# Designing a minibinder against an IS200-like transposase domain

The site on this transposase IS200-like domain-containing protein, from a Deltaproteobacteria bacterium, poses a problem of mixed chemistry. Its helices interleave leucine and isoleucine with numerous arginines, so a binder must cover hydrophobic surface while accommodating positive charge close by.

Target sequence: MPHFVSQRGHESSIAFNSPGDYRLYLSLASKAFAEQEVKSFAWVILKNSVSFVLVPSREESLARALGETHRRYARIQNARRAQSGKLWHSRFKSFPFEQTLLSEGIKIIEFMPVDGGLTKNPLEYNWSSAAHRLSGAPDPLETQVDIPGVDNLEDFFSKPPSKKRIDLFNAHLKTGRPLGSESFILKLESTYGRRFRPLKRGRKPKNHLPLQDNL

Starting binder, 67 residues: SRKAERIAYLREMKETLKGLARFDVKMGDKTPEQGAERIARADRVYDEKVARVRAGLPDESDKDLTQ

Co-folded model of the target and the binder:
């Protein structure tokens, strides 16, 4: 199932300072995603964050792949910068979501450079999967060129994501709770033997899809 | 042991840099000759630092691993 993923750099640093830093990160992610059988459906690297839509082959694959990538990237950067502090703010945040929302998750990721004022056109920001969808250049994470359910990529990129959708995805990043129809959430609860839907007001649910911490 | 842990760290750093060199060649950001030069440098720096660790010599700077 697809996962929406965000990793943020520590507020006292800048995770990515040069094109070499982006290539280093991508080389590590490419190896880890291949080894752990994690498929990329979108990615974007900003100066102090990286975000994805990923489909892991197994429950533990996501945490293993991202954990190795982020641990190794931090080791190199700490060595280059002669520092011993945190490069990353915390562990990555993620939530699973229903495949019917896949194109919306992709759009949110690939429009992040537009939302951040780095570009007017997501296809022109080089450090994202968007730049590889129409250019013919190979995607460093082997992201599929086609977006499921999208017939016209140019039309897709002419329409930014709604604020309502951005806010919904961000709320789920904070909680880690699955996003989808009631039937999707009920299937997950049946499969994993856990409650994922919010309880009625006055209680906060504690259960969510587990993440492995491989730091 | 402290030496074994240090050598394992140095090996991981070397493999990371060699992987980046191969990735850059694959993506067209380096020529095969540039990639081979980077791989040889990573191996050389690793060998020099491991020899110092085994000899009990100081090995406190990691800057050489990233050049």
């Amino acid at each position: 199932m697809p996962h929406f993923v965000s990793q943020r750099g520590h507020e006292s640093s800048i995770a990515f300072n040069s094109p070499g830093d982006y290539r280093l990160y991508l080389s590590l992610a490419s190896k880890a995603f291949a080894e752990q059988e994690v498929k990329s459906f979108a990615w974007v690297i900003l100066k102090n964050s990286v975000s994805f839509v990923l489909v892991p082959s197994r429950e533990e694959s996501l945490a293993r792949a991202l954990g190795e990538t982020h641990r190794r990237y931090a080791r190199i950067q700490n060595a280059r910068r002669a520092q011993s502090g945190k490069l990353w703010h915390s562990r990555f945040k993620s939530f699973p979501f229903e495949q019917t929302l896949l194109s919306e998750g992709i759009k949110i990721i690939e429009f992040m450079p537009v939302d951040g004022g780095l570009t007017k056109n997501p296809l022109e920001y080089n450090w994202s999967s968007a730049a590889h969808r129409l250019s013919g250049a190979p995607d460093p994470l082997e992201t599929q060129v086609d977006i499921p359910g999208v017939d016209n990529l140019e039309d897709f990129f002419s329409k930014p994501p709604s604020k309502k959708r951005i806010d919904l995805f961000n709320a789920h990043l904070k909680t880690g709770r699955p996003l989808g129809s009631e039937s999707f959430i009920l299937k997950l609860e049946s499969t994993y033997g856990r409650r994922f839907r919010p309880l009625k007001r006055g209680r906060k649910p504690k259960n969510h899809l587990p993440l492995q911490d491989n730091l | 042991s402290r030496k074994a842990e240090r050598i394992a760290y140095l090996r991981e750093m070397k493999e990371t840099l060699k992987g980046l060199a191969r990735f850059d060649v694959k993506m067209g950001d380096k020529t095969p000759e540039q990639g081979a030069e980077r791989i040889a440098r990573a191996d050389r720096v690793y060998d020099e630092k491991v020899a110092r660790v085994r000899a009990g010599l100081p090995d406190e700077s990691d800057k050489d691993l990233t050049q």

Binder positions 9 to 27 discussed here lie in the first helix, and those from 29 onward lie in loops. Each step modifies the current lead and is compared with it. All structures and effects on binding come from computational prediction rather than laboratory measurement.

## 1. Positions 13 and 29

The pair Met13Leu and Asp29Gln is computed to be favorable. Leu13 keeps methionine's contacts with the target's Arg75 and Ile76 and also reaches Ala79, while Gln29 rests against target Arg23 as aspartate did. The branched leucine may fit this nonpolar patch better, although neither change is tested alone. Both enter the current lead.

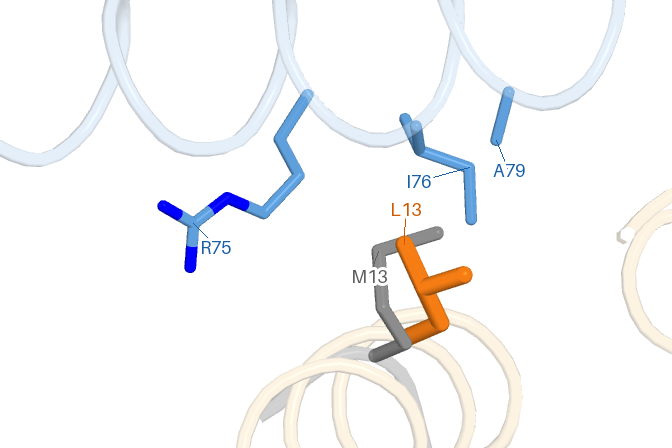
Met13Leu near target Arg75, Ile76 and Ala79, with the old side chain gray, the new one orange and target residues blue. In every panel, a dashed line is a polar contact in that particular model; the text counts only contacts that most of the models share.

## 2. Positions 9 and 13

Tyr9Ile with Leu13Tyr is computed to be unfavorable. Ile9 only grazes target Arg75, against which tyrosine lay. Tyr13 retains the target's Ile76 but trades Arg75 and Ala79 for Arg80, and binder Leu17 loses Ile76. The larger ring at 13 may disturb the fit of its neighbors.

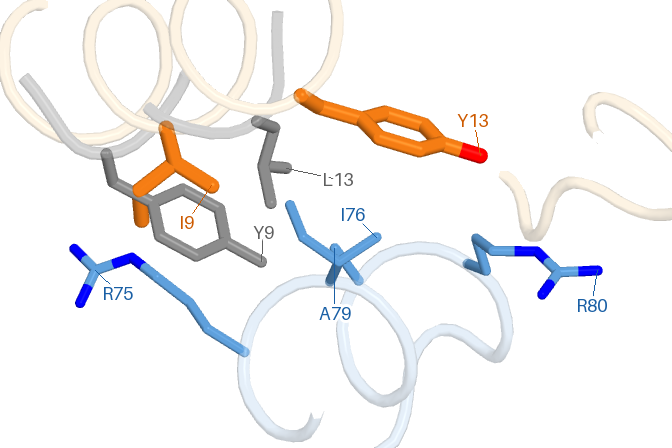
Leu13Tyr and Tyr9Ile with target Arg75, Ile76, Ala79 and Arg80.

## 3. Positions 19 and 24

Together, Gly19Tyr and Asp24Glu are computed to be strongly unfavorable. Tyr19 meets the target's Ser27, which glycine only skimmed, and Lys31, while Glu24 preserves the salt bridge to target Arg23. However, binder Thr16 loses target Leu28 and binder Leu13 loses Ala79, suggesting that the added bulk displaces the helix.

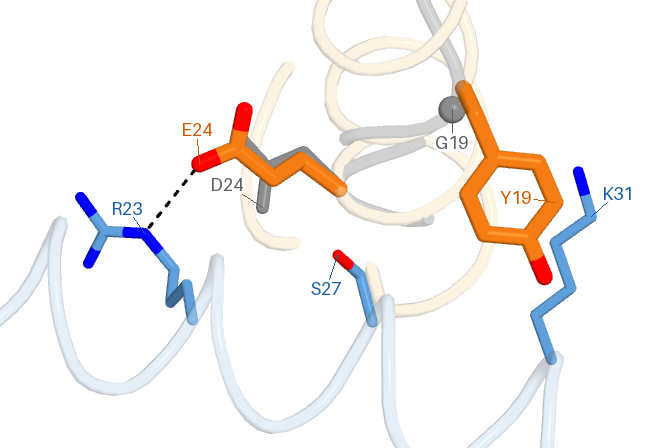
Asp24Glu and Gly19Tyr with target Arg23, Ser27 and Lys31.

## 4. Positions 62 and 63

Asp62Gly and Lys63Ile are computed to be highly unfavorable in combination. Asp62 lay against target Ala79, with Lys63 at the fringe of the site, and neither replacement keeps a stable contact. Binder Leu13 also loses the target's Arg75 and Ala79. A glycine-loosened loop might support the helix less well.

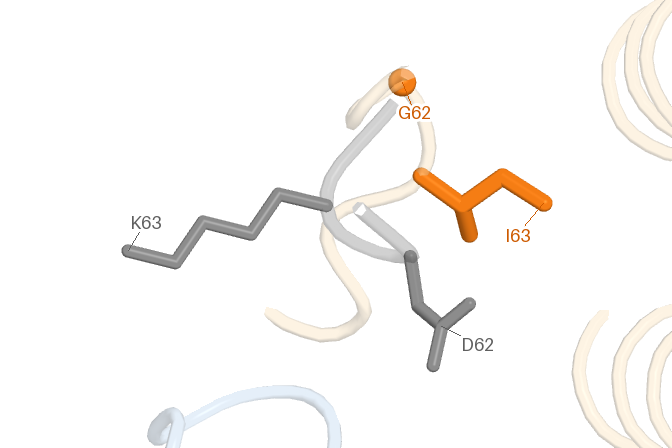
Lys63Ile and Asp62Gly, with the old binder laid onto the new pose and no target residue near enough to draw.

## 5. Positions 20 and 24

Combining Leu20Val with Asp24Gln is computed to be strongly unfavorable. Leu20 sat against the target's Arg23 and Leu24, whereas the shorter valine meets Leu24, Ser27 and Leu28. Neutral Gln24 gives up the salt bridge to Arg23. Both changes thus loosen the hold on that arginine, a plausible cause, and binder Leu13 also parts from target Arg75 and Ile76.

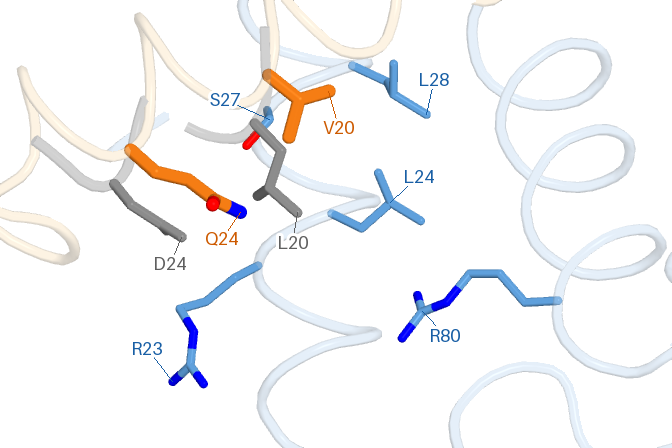
Leu20Val and Asp24Gln with target Arg23, Leu24, Ser27 and Leu28.

## 6. Positions 9 and 19

The changes Tyr9Phe and Gly19Ala are computed to be unfavorable. Phe9 keeps target Arg75 and adds Ala79, while Ala19 stays as marginal to target Ser27 as glycine was. Binder Leu13, though, loses both Arg75 and Ala79. Removing a hydroxyl and adding a methyl may shift the helix, but the contacts do not reveal which matters.

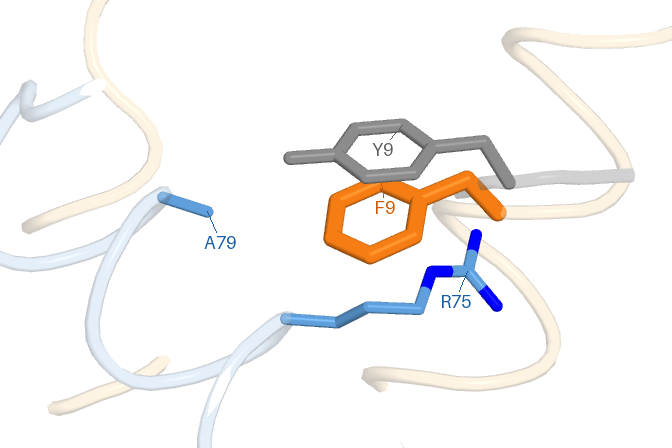
Tyr9Phe with target Arg75 and Ala79.

## 7. Positions 13 and 27

When Leu13Asp accompanies Met27Tyr, the result is computed to be unfavorable. Asp13 still touches the target's Arg75 and Ile76 and forms a salt bridge with Arg75, but binder Glu12 loses its own bridge to that residue. Tyr27 adds target Pro138 to methionine's contact with Pro140. The ion pair has merely moved, and placing a charge beside hydrophobic Ile76 is probably costly.

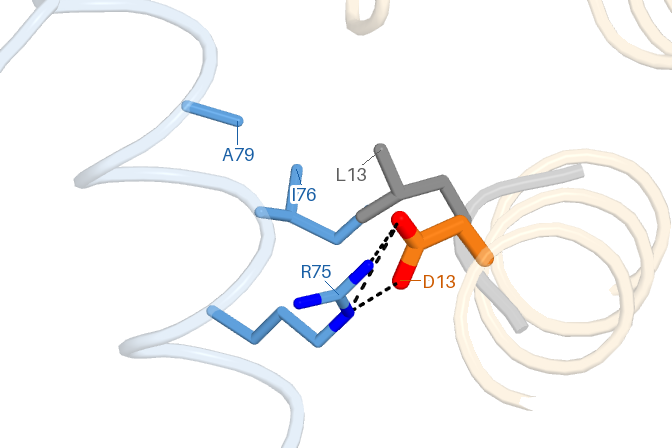
Leu13Asp with target Arg75, Ile76 and Ala79.

## 8. Positions 23 and 30

Phe23Tyr plus Lys30Arg is computed to be markedly unfavorable. The binder's Phe23 nestled among target Leu26, Ser27, Ser30 and Pro140, and tyrosine exchanges Ser30 for target Arg23. Binder Arg30, like the lysine before it, holds a positive charge near that arginine. The new hydroxyl may fit poorly, though the contacts do not readily explain so large an effect.

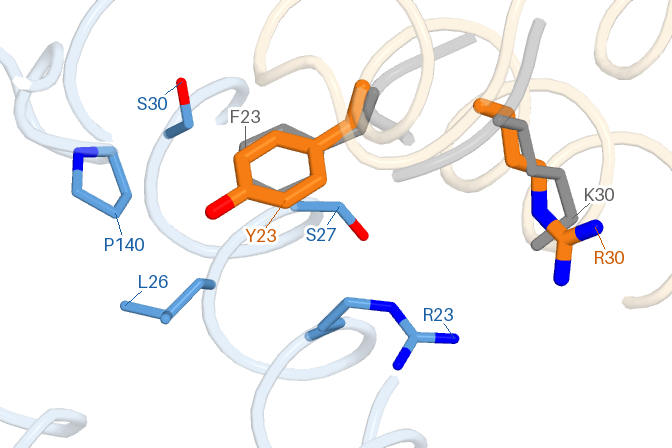
Phe23Tyr and Lys30Arg with target Arg23, Leu26, Ser27, Ser30 and Pro140.

## 9. Positions 20 and 23

Introducing Leu20Phe and Phe23Arg is computed to be strongly unfavorable. The binder can no longer be placed reliably, so its new contacts are unknown. The original residues covered the target's Leu24, Leu26 and Pro140. A bulkier ring may crowd this surface, and arginine would replace a hydrophobic group with a cation near target Arg23.

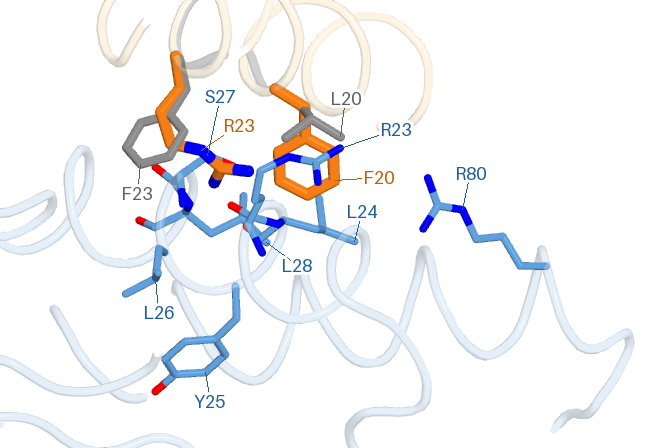
Phe23Arg and Leu20Phe laid onto the earlier pose, with target Arg23, Leu24, Leu26 and Ser27.

## 10. Positions 9 and 66

Tyr9Gln paired with Thr66Asp is computed to be highly unfavorable. Gln9 has no persistent partner, whereas tyrosine lay against target Arg75. Asp66 gains a salt bridge to target Arg80 but lacks the backbone hydrogen bond that Thr66 made to it. The new ion pair apparently cannot offset these losses.

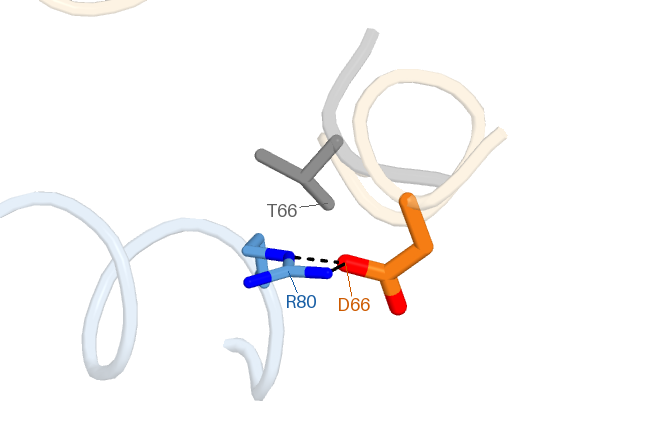
Thr66Asp with target Arg80, the old binder laid onto the new pose.

## 11. Positions 12 and 66

Applied together, Glu12Asp and Thr66Val are computed to be favorable. In the current lead, Glu12 forms a salt bridge with target Arg75, whereas the shorter Asp12 engages Arg71, Arg72 and Arg75. Val66, shaped like threonine but nonpolar, keeps the backbone hydrogen bond and contact with target Arg80 and adds Ala79, which binder Leu13 relinquishes. Better charge placement, hydrophobic contact or both may be responsible. The two changes join the current lead.

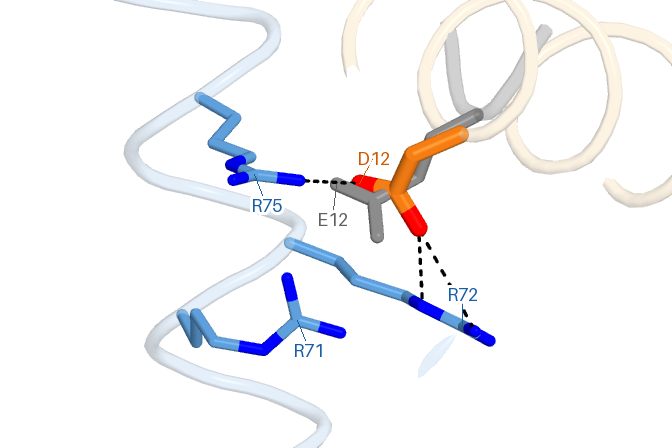
Glu12Asp with target Arg71, Arg72 and Arg75.

## 12. Positions 17 and 20

Leu17Pro with Leu20Ile is computed to be strongly unfavorable. No dependable binding arrangement emerges. Leu17 had rested on target Ile76, and Leu20 on target Arg23 and Leu24. Proline lacks the amide hydrogen needed within a helix and may distort it, while isoleucine branches closer to the backbone than leucine and may fit differently.

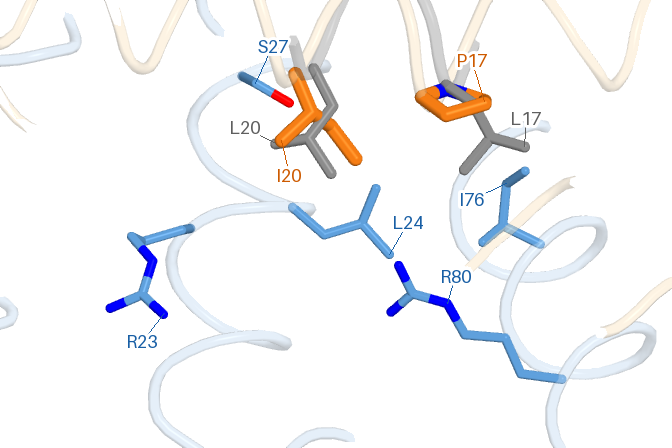
Leu20Ile and Leu17Pro with target Arg23, Leu24 and Ile76.

## 13. Positions 9 and 17

The combination of Tyr9Trp and Leu17Ala is computed to be markedly unfavorable. Trp9 retains tyrosine's contact with target Arg75, but Ala17 no longer reaches Ile76. Binder Leu13 loses both of these partners, and binder Asp12 loses its bridge to Arg75. A gap left by alanine, crowding by tryptophan or both could unseat this stretch of helix.

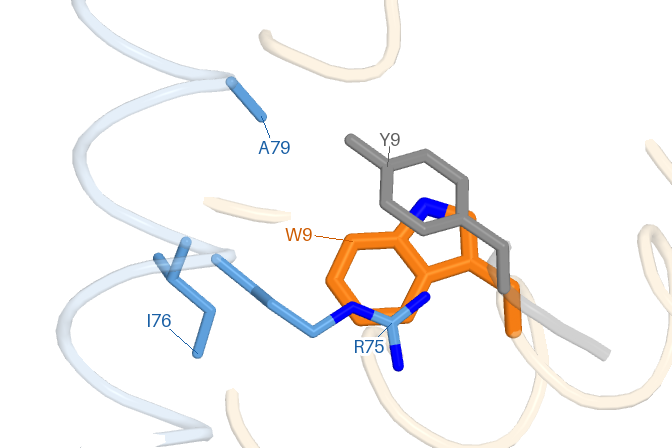
Tyr9Trp with target Arg75, Ile76 and Ala79.

## 14. Positions 17 and 20

Making Leu17Trp alongside Leu20Asn is computed to be highly unfavorable. The modelled complex is too uncertain for contacts to be assigned. Tryptophan may be too large for leucine's place against target Ile76, and polar asparagine would be a poor partner for target Leu24.

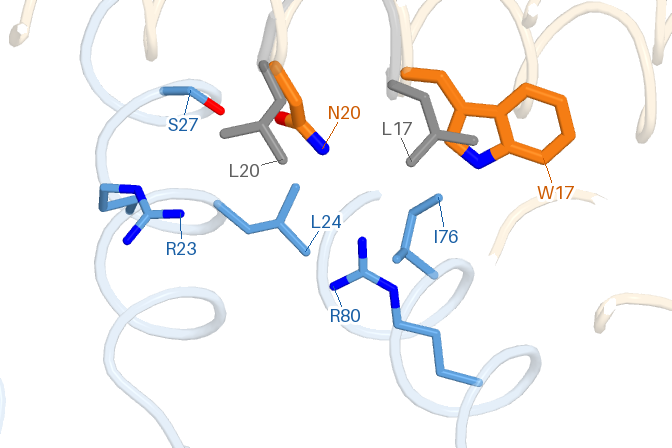
Leu20Asn and Leu17Trp laid onto the earlier pose, with target Arg23, Leu24 and Ile76.

## 15. Positions 20 and 63

Leu20Val and Lys63Arg are jointly computed to be strongly unfavorable. Val20 touches the target's Leu24 and Ser27 but loses Arg23, and Arg63 remains as peripheral as lysine was. Binder Thr16 also loses target Leu28 and Ile76. Valine is common to this step and step 5, which makes it the likelier cause, although it is never tested alone.

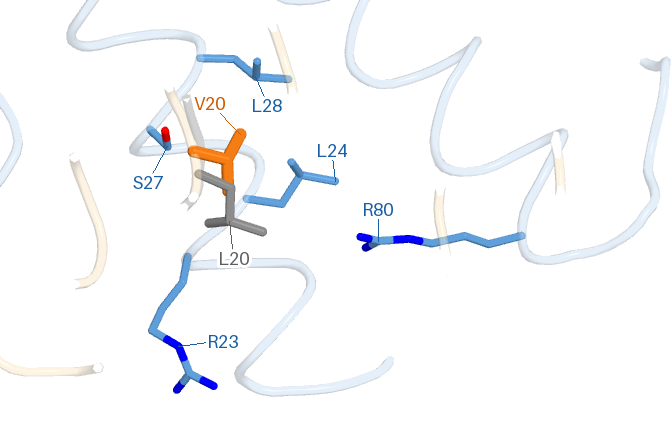
Leu20Val with target Arg23, Leu24, Ser27 and Leu28.

## What the predictions favor at this site

The best design is the lead from step 11, carrying Glu12Asp, Met13Leu, Asp29Gln and Thr66Val. It is predicted to bind better than the starting design, with a confidently modelled interface.

Final sequence: SRKAERIAYLRDLKETLKGLARFDVKMGQKTPEQGAERIARADRVYDEKVARVRAGLPDESDKDLVQ

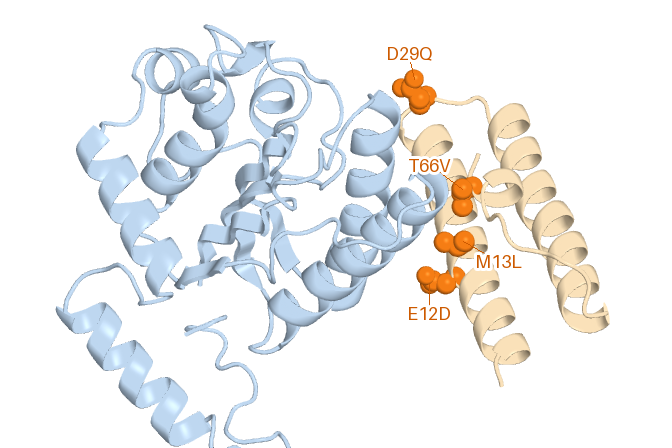
The final complex, with the target pale blue, the binder pale orange and side chains that differ from the start as orange spheres.

Because all changes come in pairs, preferences at single positions remain inferences. The predictions favor a hydrophobic stripe along the binder's first helix: Leu13 and Leu17 against target Ile76, Leu20 against Leu24 and Arg23, and Phe23 among Leu26, Ser27, Ser30 and Pro140. Binder Thr16 supports the stripe at target Leu28 and Ile76, and Met27 extends it to the target's Pro138 and Pro140.

Around this stripe, the target's arginines appear best served by short acids and close contact. Binder Asp12 faces Arg71, Arg72 and Arg75, Asp24 pairs with Arg23, and Tyr9 lies against Arg75. In the loops, the favored design keeps Gln29 beside target Arg23, Asp62 against Ala79, and a small nonpolar Val66 against Ala79 and Arg80.

The predictions argue against resizing the leucines at binder positions 17 and 20, putting proline in the helix, placing polar or charged groups in the stripe, and replacing Tyr9 or Gly19. A new salt bridge appears to be a poor bargain when existing interactions are lost to make it.